Target, an MbtH family protein from Ralstonia: MNRTSTGEAPSDFCVVVNDEGQYSLWRSDLPIPGGWRETGMAGNRQACIDYVDQVWTDMRPASLRQRQ

Starting binder, a 126-residue nanobody (VHH): QVQLVESGGGLVQAGDSLRLSCAASGRNFSNYSMGWFRQALGKEREFVAVISGSGGITYYTDSVKGRFTISRDNAKNTVYLQMNSLKPEDTAVYYCARILRPYNYPYVTEDFVAYWGQGTQVTVSS

Backbone model:
């Protein structure tokens, strides 16, 4: 309801994560790009954005943390 | 909440250069890809350029390659668009965008924009 009407349809978006701990938005109807995997979060665009804002608190990629 | 504020737009002549700036508020600026889109009168908004959070990966739409350069300064939470050899076809409102998309995937549509700036007008007269 408080999302747009598109948010009541099948999950149009999902959240993906790479081995570096970086998060991104992705279209649920597209193949996930190499190097990325599902987090299990799916929903409308705004819900996925909100999820990433909540969970992605470490600013640096894991490889940078390891090399630093 | 995140706010994006563009500056540097204006009226210039064909062949001139212009540098746009976008100041981002909030923390975690370096996590996110940032980009520029533009919308000419009567047209859909189109992708121009994107830069990864670290600044190491950039991508441009074909019509601006070799003329425009996107860059960022993570210490200042700022992204830039250096526009050289401007043409009348570059006339548009330019929007800064925070992009939530795999940084190594070059195709950026509005579906993957998390936050927009208010836009700055660039007008290139012939």
């Amino acid at each position: 309801m408080n999302r747009t009407s598109t948010g009541e349809a099948p999950s149009d978006f999902c959240v993906v994560v790479n081995d570096e701990g970086q998060y991104s938005l992705w279209r649920s109807d597209l193949p996930i790009p190499g190097g990325w995997r599902e987090t299990g979060m799916a929903g409308n665009r705004q819900a996925c954005i909100d999820y990433v804002d909540q969970v992605w608190t470490d600013m640096r990629p894991a490889s940078l943390r390891q090399r630093q | 909440q995140v706010q994006l504020v563009e500056s540097g737009g204006g009226l210039v002549q064909a062949g001139d250069s212009l540098r746009l700036s976008c100041a981002a508020s909030g923390r975690n600026f370096s996590n996110y890809s940032m980009g520029w889109f533009r919308q000419a009168l009567g047209k859909e908004r189109e992708f121009v350029a994107v830069i990864s959070g670290s600044g190491g990966i950039t991508y441009y739409t074909d019509s601006v390659k070799g003329r425009f350069t996107i860059s960022r300064d993570n210490a200042k939470n700022t992204v830039y668009l250096q526009m050289n050899s401007l043409k009348p076809e570059d006339t548009a409102v330019y929007y800064c965008a925070r992009i939530l998309r795999p940084y190594n995937y070059p195709y950026v549509t509005e579906d993957f924009v998390a936050y927009w700036g208010q836009g700055t007008q660039v007008t290139v007269s012939s």

The site spans the target's strand residues S24 to R27, a helix bearing R45, I49, V52 and D53, and loops around W36 and W56. The binder's CDR3 runs along the strand and reaches the helix, while CDR1 sits by W56. Numbering is sequential along each chain, not an antibody scheme.

All structures and effects described here come from computational prediction, and none has been confirmed by experiment. Each variant is built on and compared with the baseline, the best design up to that point.

## Variant 1: A114F

A114F ranks worse than the starting design. The small CDR3 alanine rests against I49 on the target helix, and with phenylalanine there the binder has no reliable modelled placement. The ring is probably too bulky for this spot.

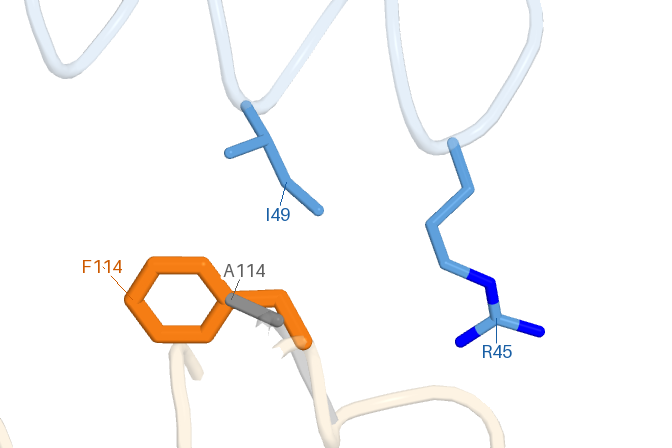
A114F near target R45 and I49, with the old side chain in gray, the new one in orange and target residues in blue. Each close-up shows one of several predicted models, with close polar atoms joined by dashes; the text counts only contacts that most of the models share.

## Variant 2: P102G

P102G is expected to be a weaker binder. This CDR3 proline nestles among target S24, W26, P33 and W36, whereas the glycine variant cannot be docked with confidence. Glycine gives up both the nonpolar ring and its restraint on the backbone, and either loss could matter.

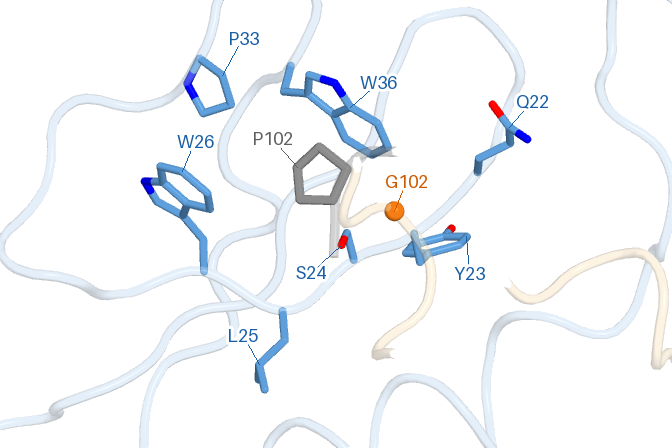
P102G laid onto the baseline pose, among target S24, W26, P33 and W36.

## Variant 3: N104D

N104D leaves the ranking essentially unchanged. The CDR3 asparagine hydrogen-bonds to target W36, while aspartate only grazes G34 and W36. The backbone hydrogen bond from binder L100 to target S24 also disappears. These losses have little apparent cost, but the baseline keeps asparagine.

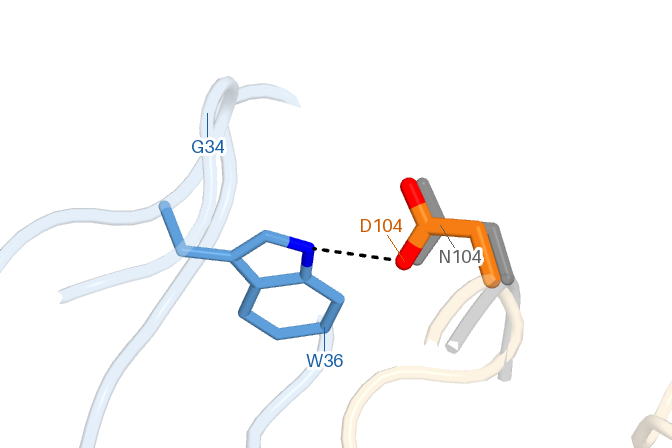
N104D beside target G34 and W36.

## Variant 4: L100Y+P102T

Together, L100Y+P102T rank worse. In the baseline, CDR3 residue L100 makes backbone hydrogen bonds to target S24 and L25 and lays its side chain against L25 and V52, while P102 sits by the target's W26 and W36. The double mutant has an uncertain binding mode, and this result alone cannot assign the loss to either mutation.

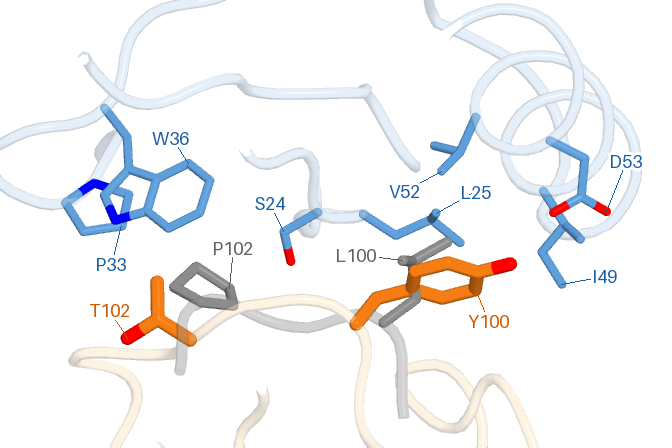
L100Y+P102T with target S24, L25, P33, W36, I49, V52 and D53.

## Variant 5: P102T

P102T alone also ranks worse. The proline's fit against target W26, P33 and W36 gives way to an unreliable pose, so this mutation could account for the previous result. With both glycine and threonine falling short, the site appears to favor proline's rigid, nonpolar ring.

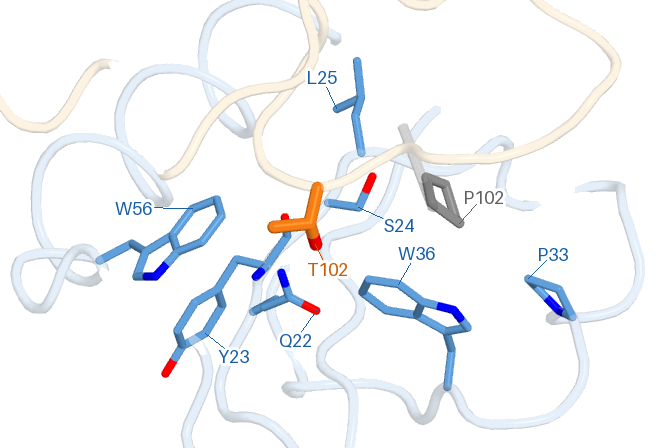
P102T superimposed on the baseline pose, near target S24, P33 and W36.

## Variant 6: N31L

With N31L, the design ranks about level with the baseline. The CDR1 asparagine lies against target W56 and M59, which might seem to suit leucine. The variant's placement is too uncertain to show whether leucine uses that surface, and the mutation is not kept.

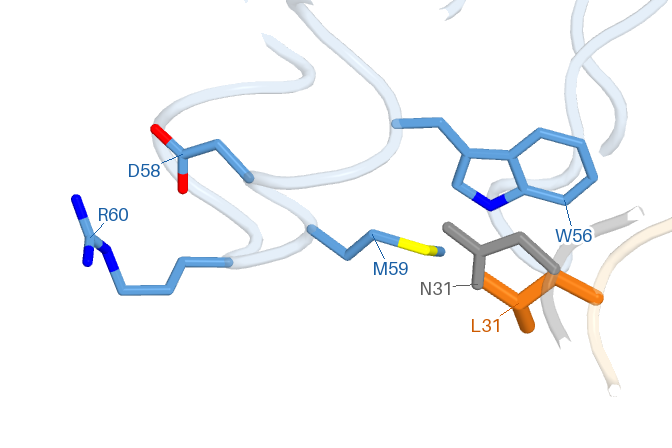
N31L near target W56, D58, M59 and R60.

## Variant 7: S30P

S30P makes no appreciable difference to the ranking. The CDR1 serine only brushes target M59, and proline has no consistent contact. Elsewhere, binder R98 gains a salt bridge to target D53, while binder L100 loses its backbone hydrogen bond to S24. These shifts may offset each other, and serine stays.

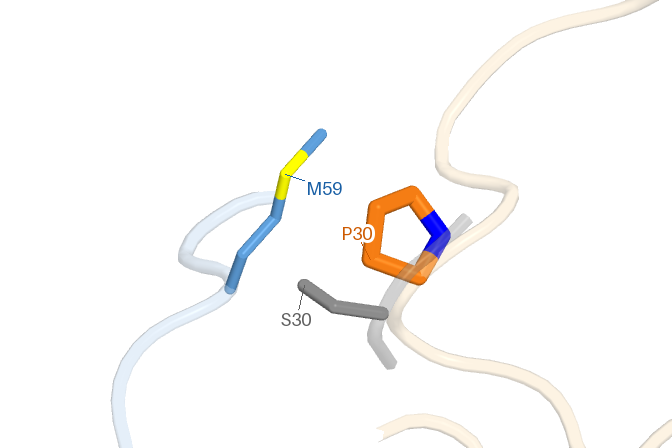
S30P beside target M59.

## Variant 8: L100P

The L100P variant is expected to bind more weakly. Leucine pairs its backbone with the target strand at S24 and L25, but no dependable complex emerges with proline. Proline lacks an amide hydrogen and bends the chain, which probably disrupts that pairing. It also has less reach toward target V52.

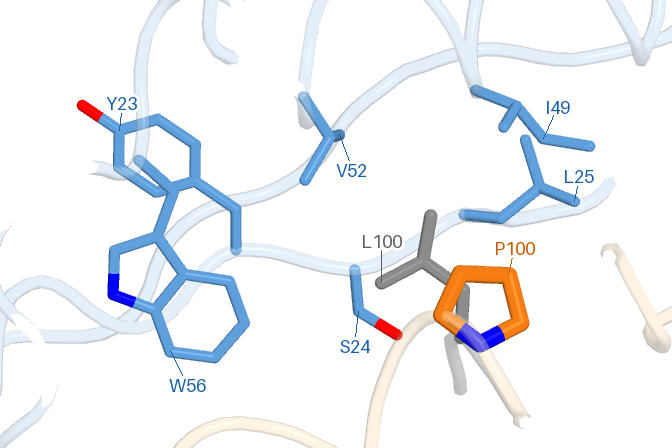
L100P placed on the baseline pose, with target S24, L25, I49 and V52.

## Variant 9: M34Q+L100Y

M34Q+L100Y ranks better and becomes the baseline. Y100 retains leucine's backbone bonds to the target strand and its contacts with L25 and V52. It also reaches I49 and hydrogen-bonds to D53, pairing a ring with the helix's nonpolar residues and a hydroxyl with its carboxylate. Binder N28 gains contact with target T57.

Binder position 34, in CDR1, has no persistent target contact as either methionine or glutamine. Tyrosine is thus the more visible explanation, but neither mutation is tested alone, and both carry forward.

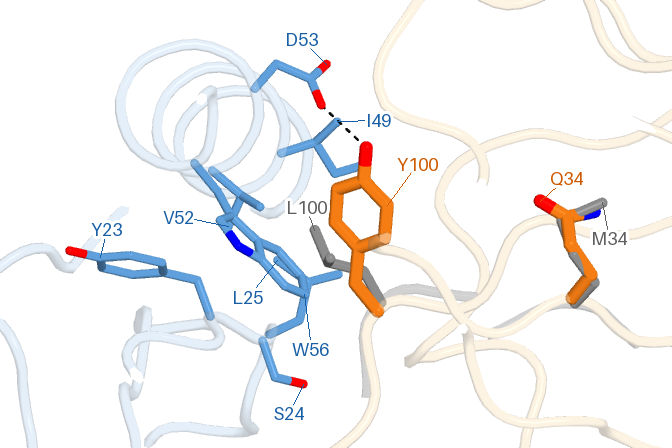
M34Q+L100Y with target S24, L25, I49, V52 and D53.

## Variant 10: Y32R

Y32R is expected to be a stronger binder and is adopted. In the current baseline, this CDR1 tyrosine simply leans on target W56. Arginine keeps that contact, hydrogen-bonds to the W56 backbone and forms a salt bridge with D53. A long, positive side chain seems well matched to an aromatic ring beside an acid. Binder N28 also gains a hydrogen bond to the target's D58 backbone, while Y100 loses touch with I49.

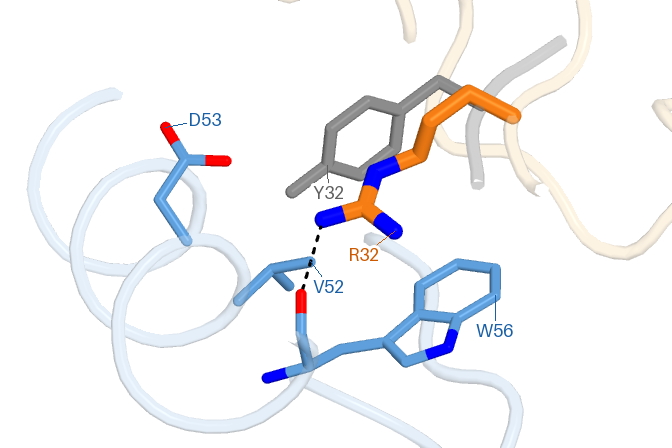
Y32R next to target V52, D53 and W56.

## Variant 11: R101V

R101V ranks better and joins the baseline. Both arginine and valine at this CDR3 position hydrogen-bond to target S24 through the backbone, so the local contacts do not explain the gain. Valine's β-branched side chain favors an extended backbone and may steady the loop along the target strand. In CDR1, binder N31 picks up contact with target M59.

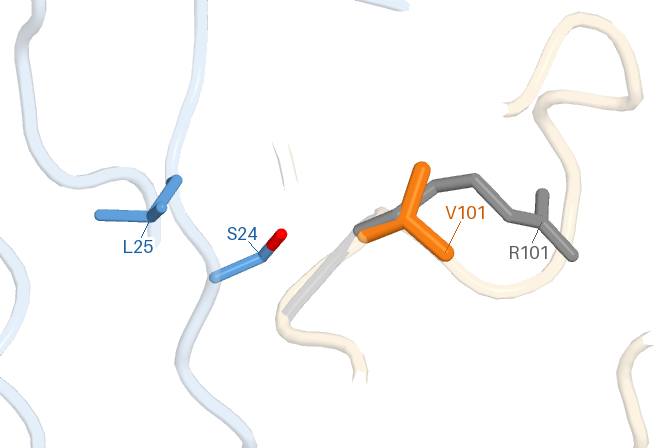
R101V alongside target S24 and L25.

## Variant 12: Y100F

Y100F ranks far worse. Phenylalanine preserves the backbone bonds to target S24 and L25 and touches L25, I49, V52 and D53, but it cannot hydrogen-bond to D53. Because only the hydroxyl is removed, that bond is the likely source of tyrosine's advantage. Placing a bare ring against the carboxylate may add to the penalty.

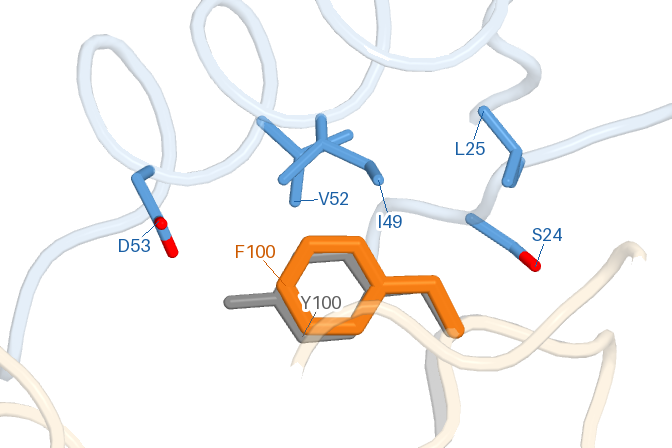
Y100F among target S24, L25, I49, V52 and D53.

## Variant 13: N28R+F112P

A much weaker binder is expected from N28R+F112P. In the baseline, N28 in CDR1 skims target W56 and T57, and F112 in CDR3 lies against L25 and W26. The double mutant's position on the target is unresolved. Losing the aromatic ring and constraining the CDR3 backbone are plausible causes, though a contribution from R28 cannot be excluded.

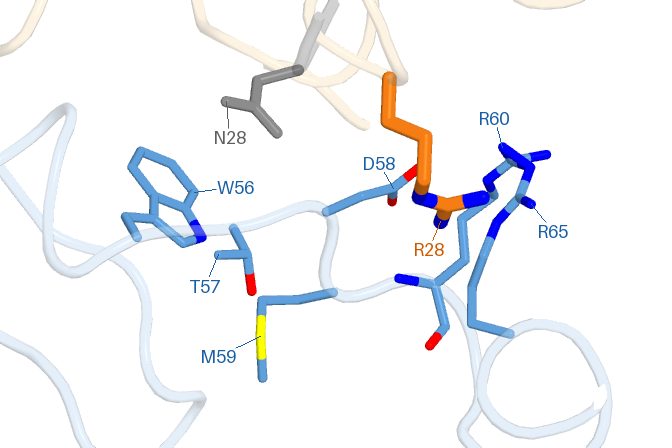
N28R from the double mutant, laid onto the baseline pose near target W56, T57, D58 and M59.

## Variant 14: F112L

F112L by itself ranks far below the baseline. Leucine is still hydrophobic, yet replacing the ring that covers target L25 and W26 leaves no trustworthy pose. This suggests that the position needs phenylalanine's size or flat shape as well as its nonpolar character.

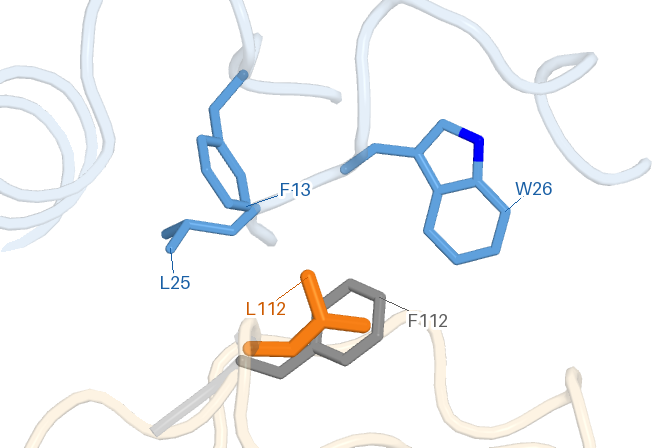
F112L near target F13, L25 and W26.

## Variant 15: V113F

V113F is expected to be a far weaker binder. The CDR3 valine hydrogen-bonds to target R45 through its backbone, and the phenylalanine variant cannot be placed reliably. The same bond remains chemically possible, so the larger side chain may instead disturb the loop's shape or its approach to the helix.

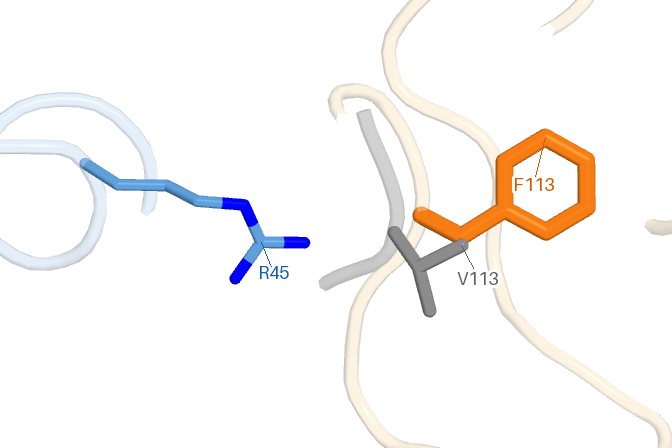
V113F beside target R45.

## Variant 16: F112K

F112K also ranks far worse. Phenylalanine's contact with target L25 and W26 is replaced by an uncertain binding mode. Lysine would bring a flexible, charged chain to a nonpolar patch near the target's positive R27. Like the leucine result, this is consistent with a preference for an aromatic ring.

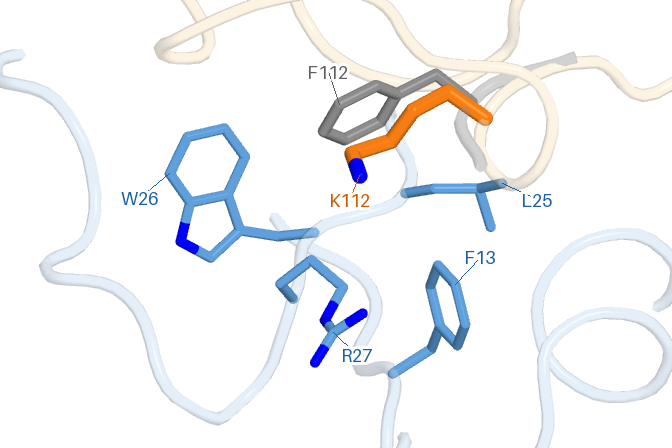
F112K overlaid on the baseline pose, with target F13, L25, W26 and R27.

## Variant 17: G53H

The binder mutation G53H ranks better and is carried forward. This CDR2 glycine has no lasting target contact, and histidine makes only a glancing one with Q22. Farther away, binder D111 gains a backbone hydrogen bond to target R45. So light a touch on Q22 hardly explains the result, and the benefit may come indirectly from how the loops sit.

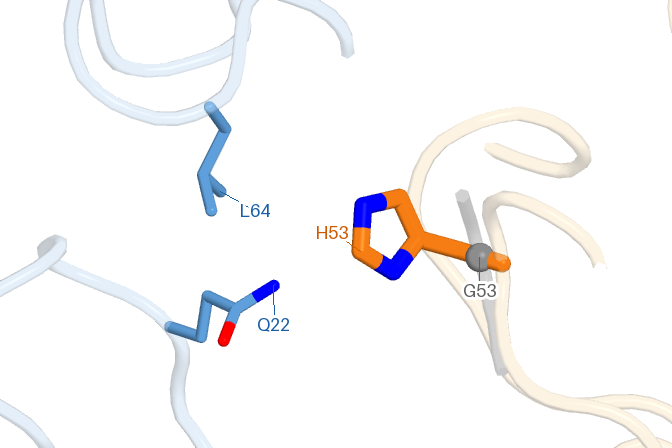
Binder G53H near target Q22 and L64.

## Variant 18: V101H

For V101H, the expectation is weaker binding. Histidine keeps this position's backbone hydrogen bond to target S24, but neighboring Y100 loses its own bond to that residue. This fits the idea that valine helps align CDR3 with the target strand.

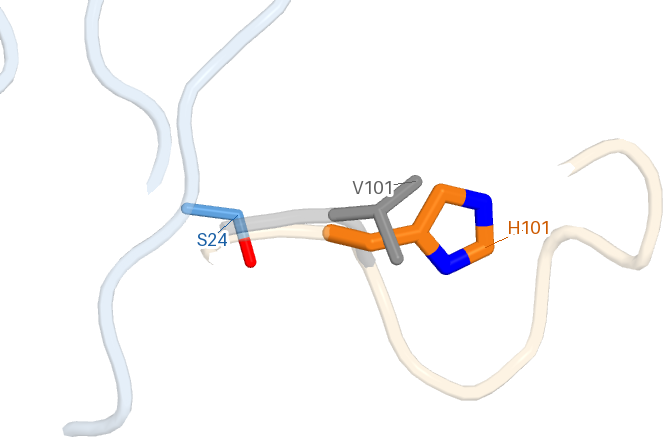
V101H beside target S24.

## Variant 19: V101R

Restoring the original arginine with V101R ranks worse. The backbone bond to target S24 survives, while binder D111 loses its backbone bond to target R45. Valine outranks both longer, polar alternatives despite making the same direct contact, which suggests an effect on loop conformation.

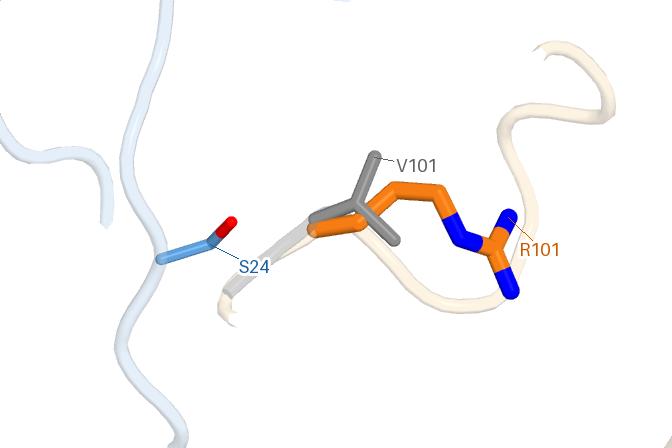
V101R beside target S24.

## The resulting design

The best design is variant 17, which carries Y32R+M34Q+G53H+L100Y+R101V. It ranks far better than the start, and its interface is predicted with confidence.

Final sequence: QVQLVESGGGLVQAGDSLRLSCAASGRNFSNRSQGWFRQALGKEREFVAVISHSGGITYYTDSVKGRFTISRDNAKNTVYLQMNSLKPEDTAVYYCARIYVPYNYPYVTEDFVAYWGQGTQVTVSS

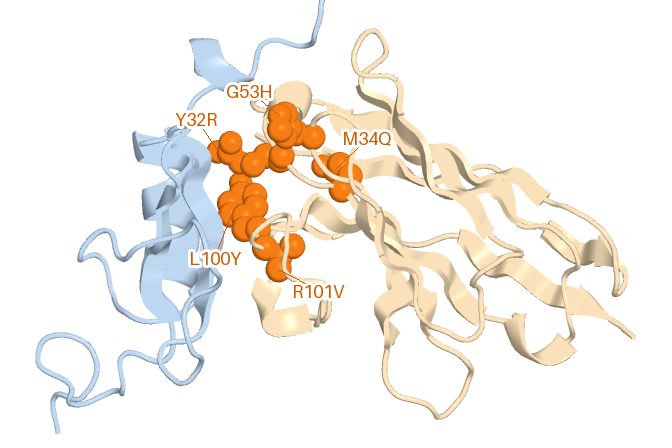
The whole final complex, with the target in pale blue, the binder in pale orange and side chains that differ from the start as orange spheres.

## What the target wants

The predictions favor a CDR3 whose backbone pairs with target S24 and L25. Binder position 100 does best with tyrosine, whose ring covers L25, I49 and V52 while its hydroxyl bonds to D53. Valine is preferred at 101, and proline at 102 against the target's W26, P33 and W36. At the other end of the loop, the predictions favor phenylalanine at 112 over target L25 and W26, followed by the compact V113 and A114 near the helix.

Target D53 is the polar focus, engaged by binder Y100, Y115 and R32, with the arginine also resting on W56. Binder Y103, Y105 and D111 add contacts with target W36, W26 and R27 respectively, although they and Y115 are never varied. Binder H53 is favored for unclear reasons, and the separate value of Q34 is unknown. Positions 30, 31 and 104 tolerate the substitutions tried without gaining from them.

The predictions argue against proline or phenylalanine at binder position 100, histidine or arginine at 101, glycine or threonine at 102, giving up the aromatic ring at 112, and bulky rings at 113 or 114.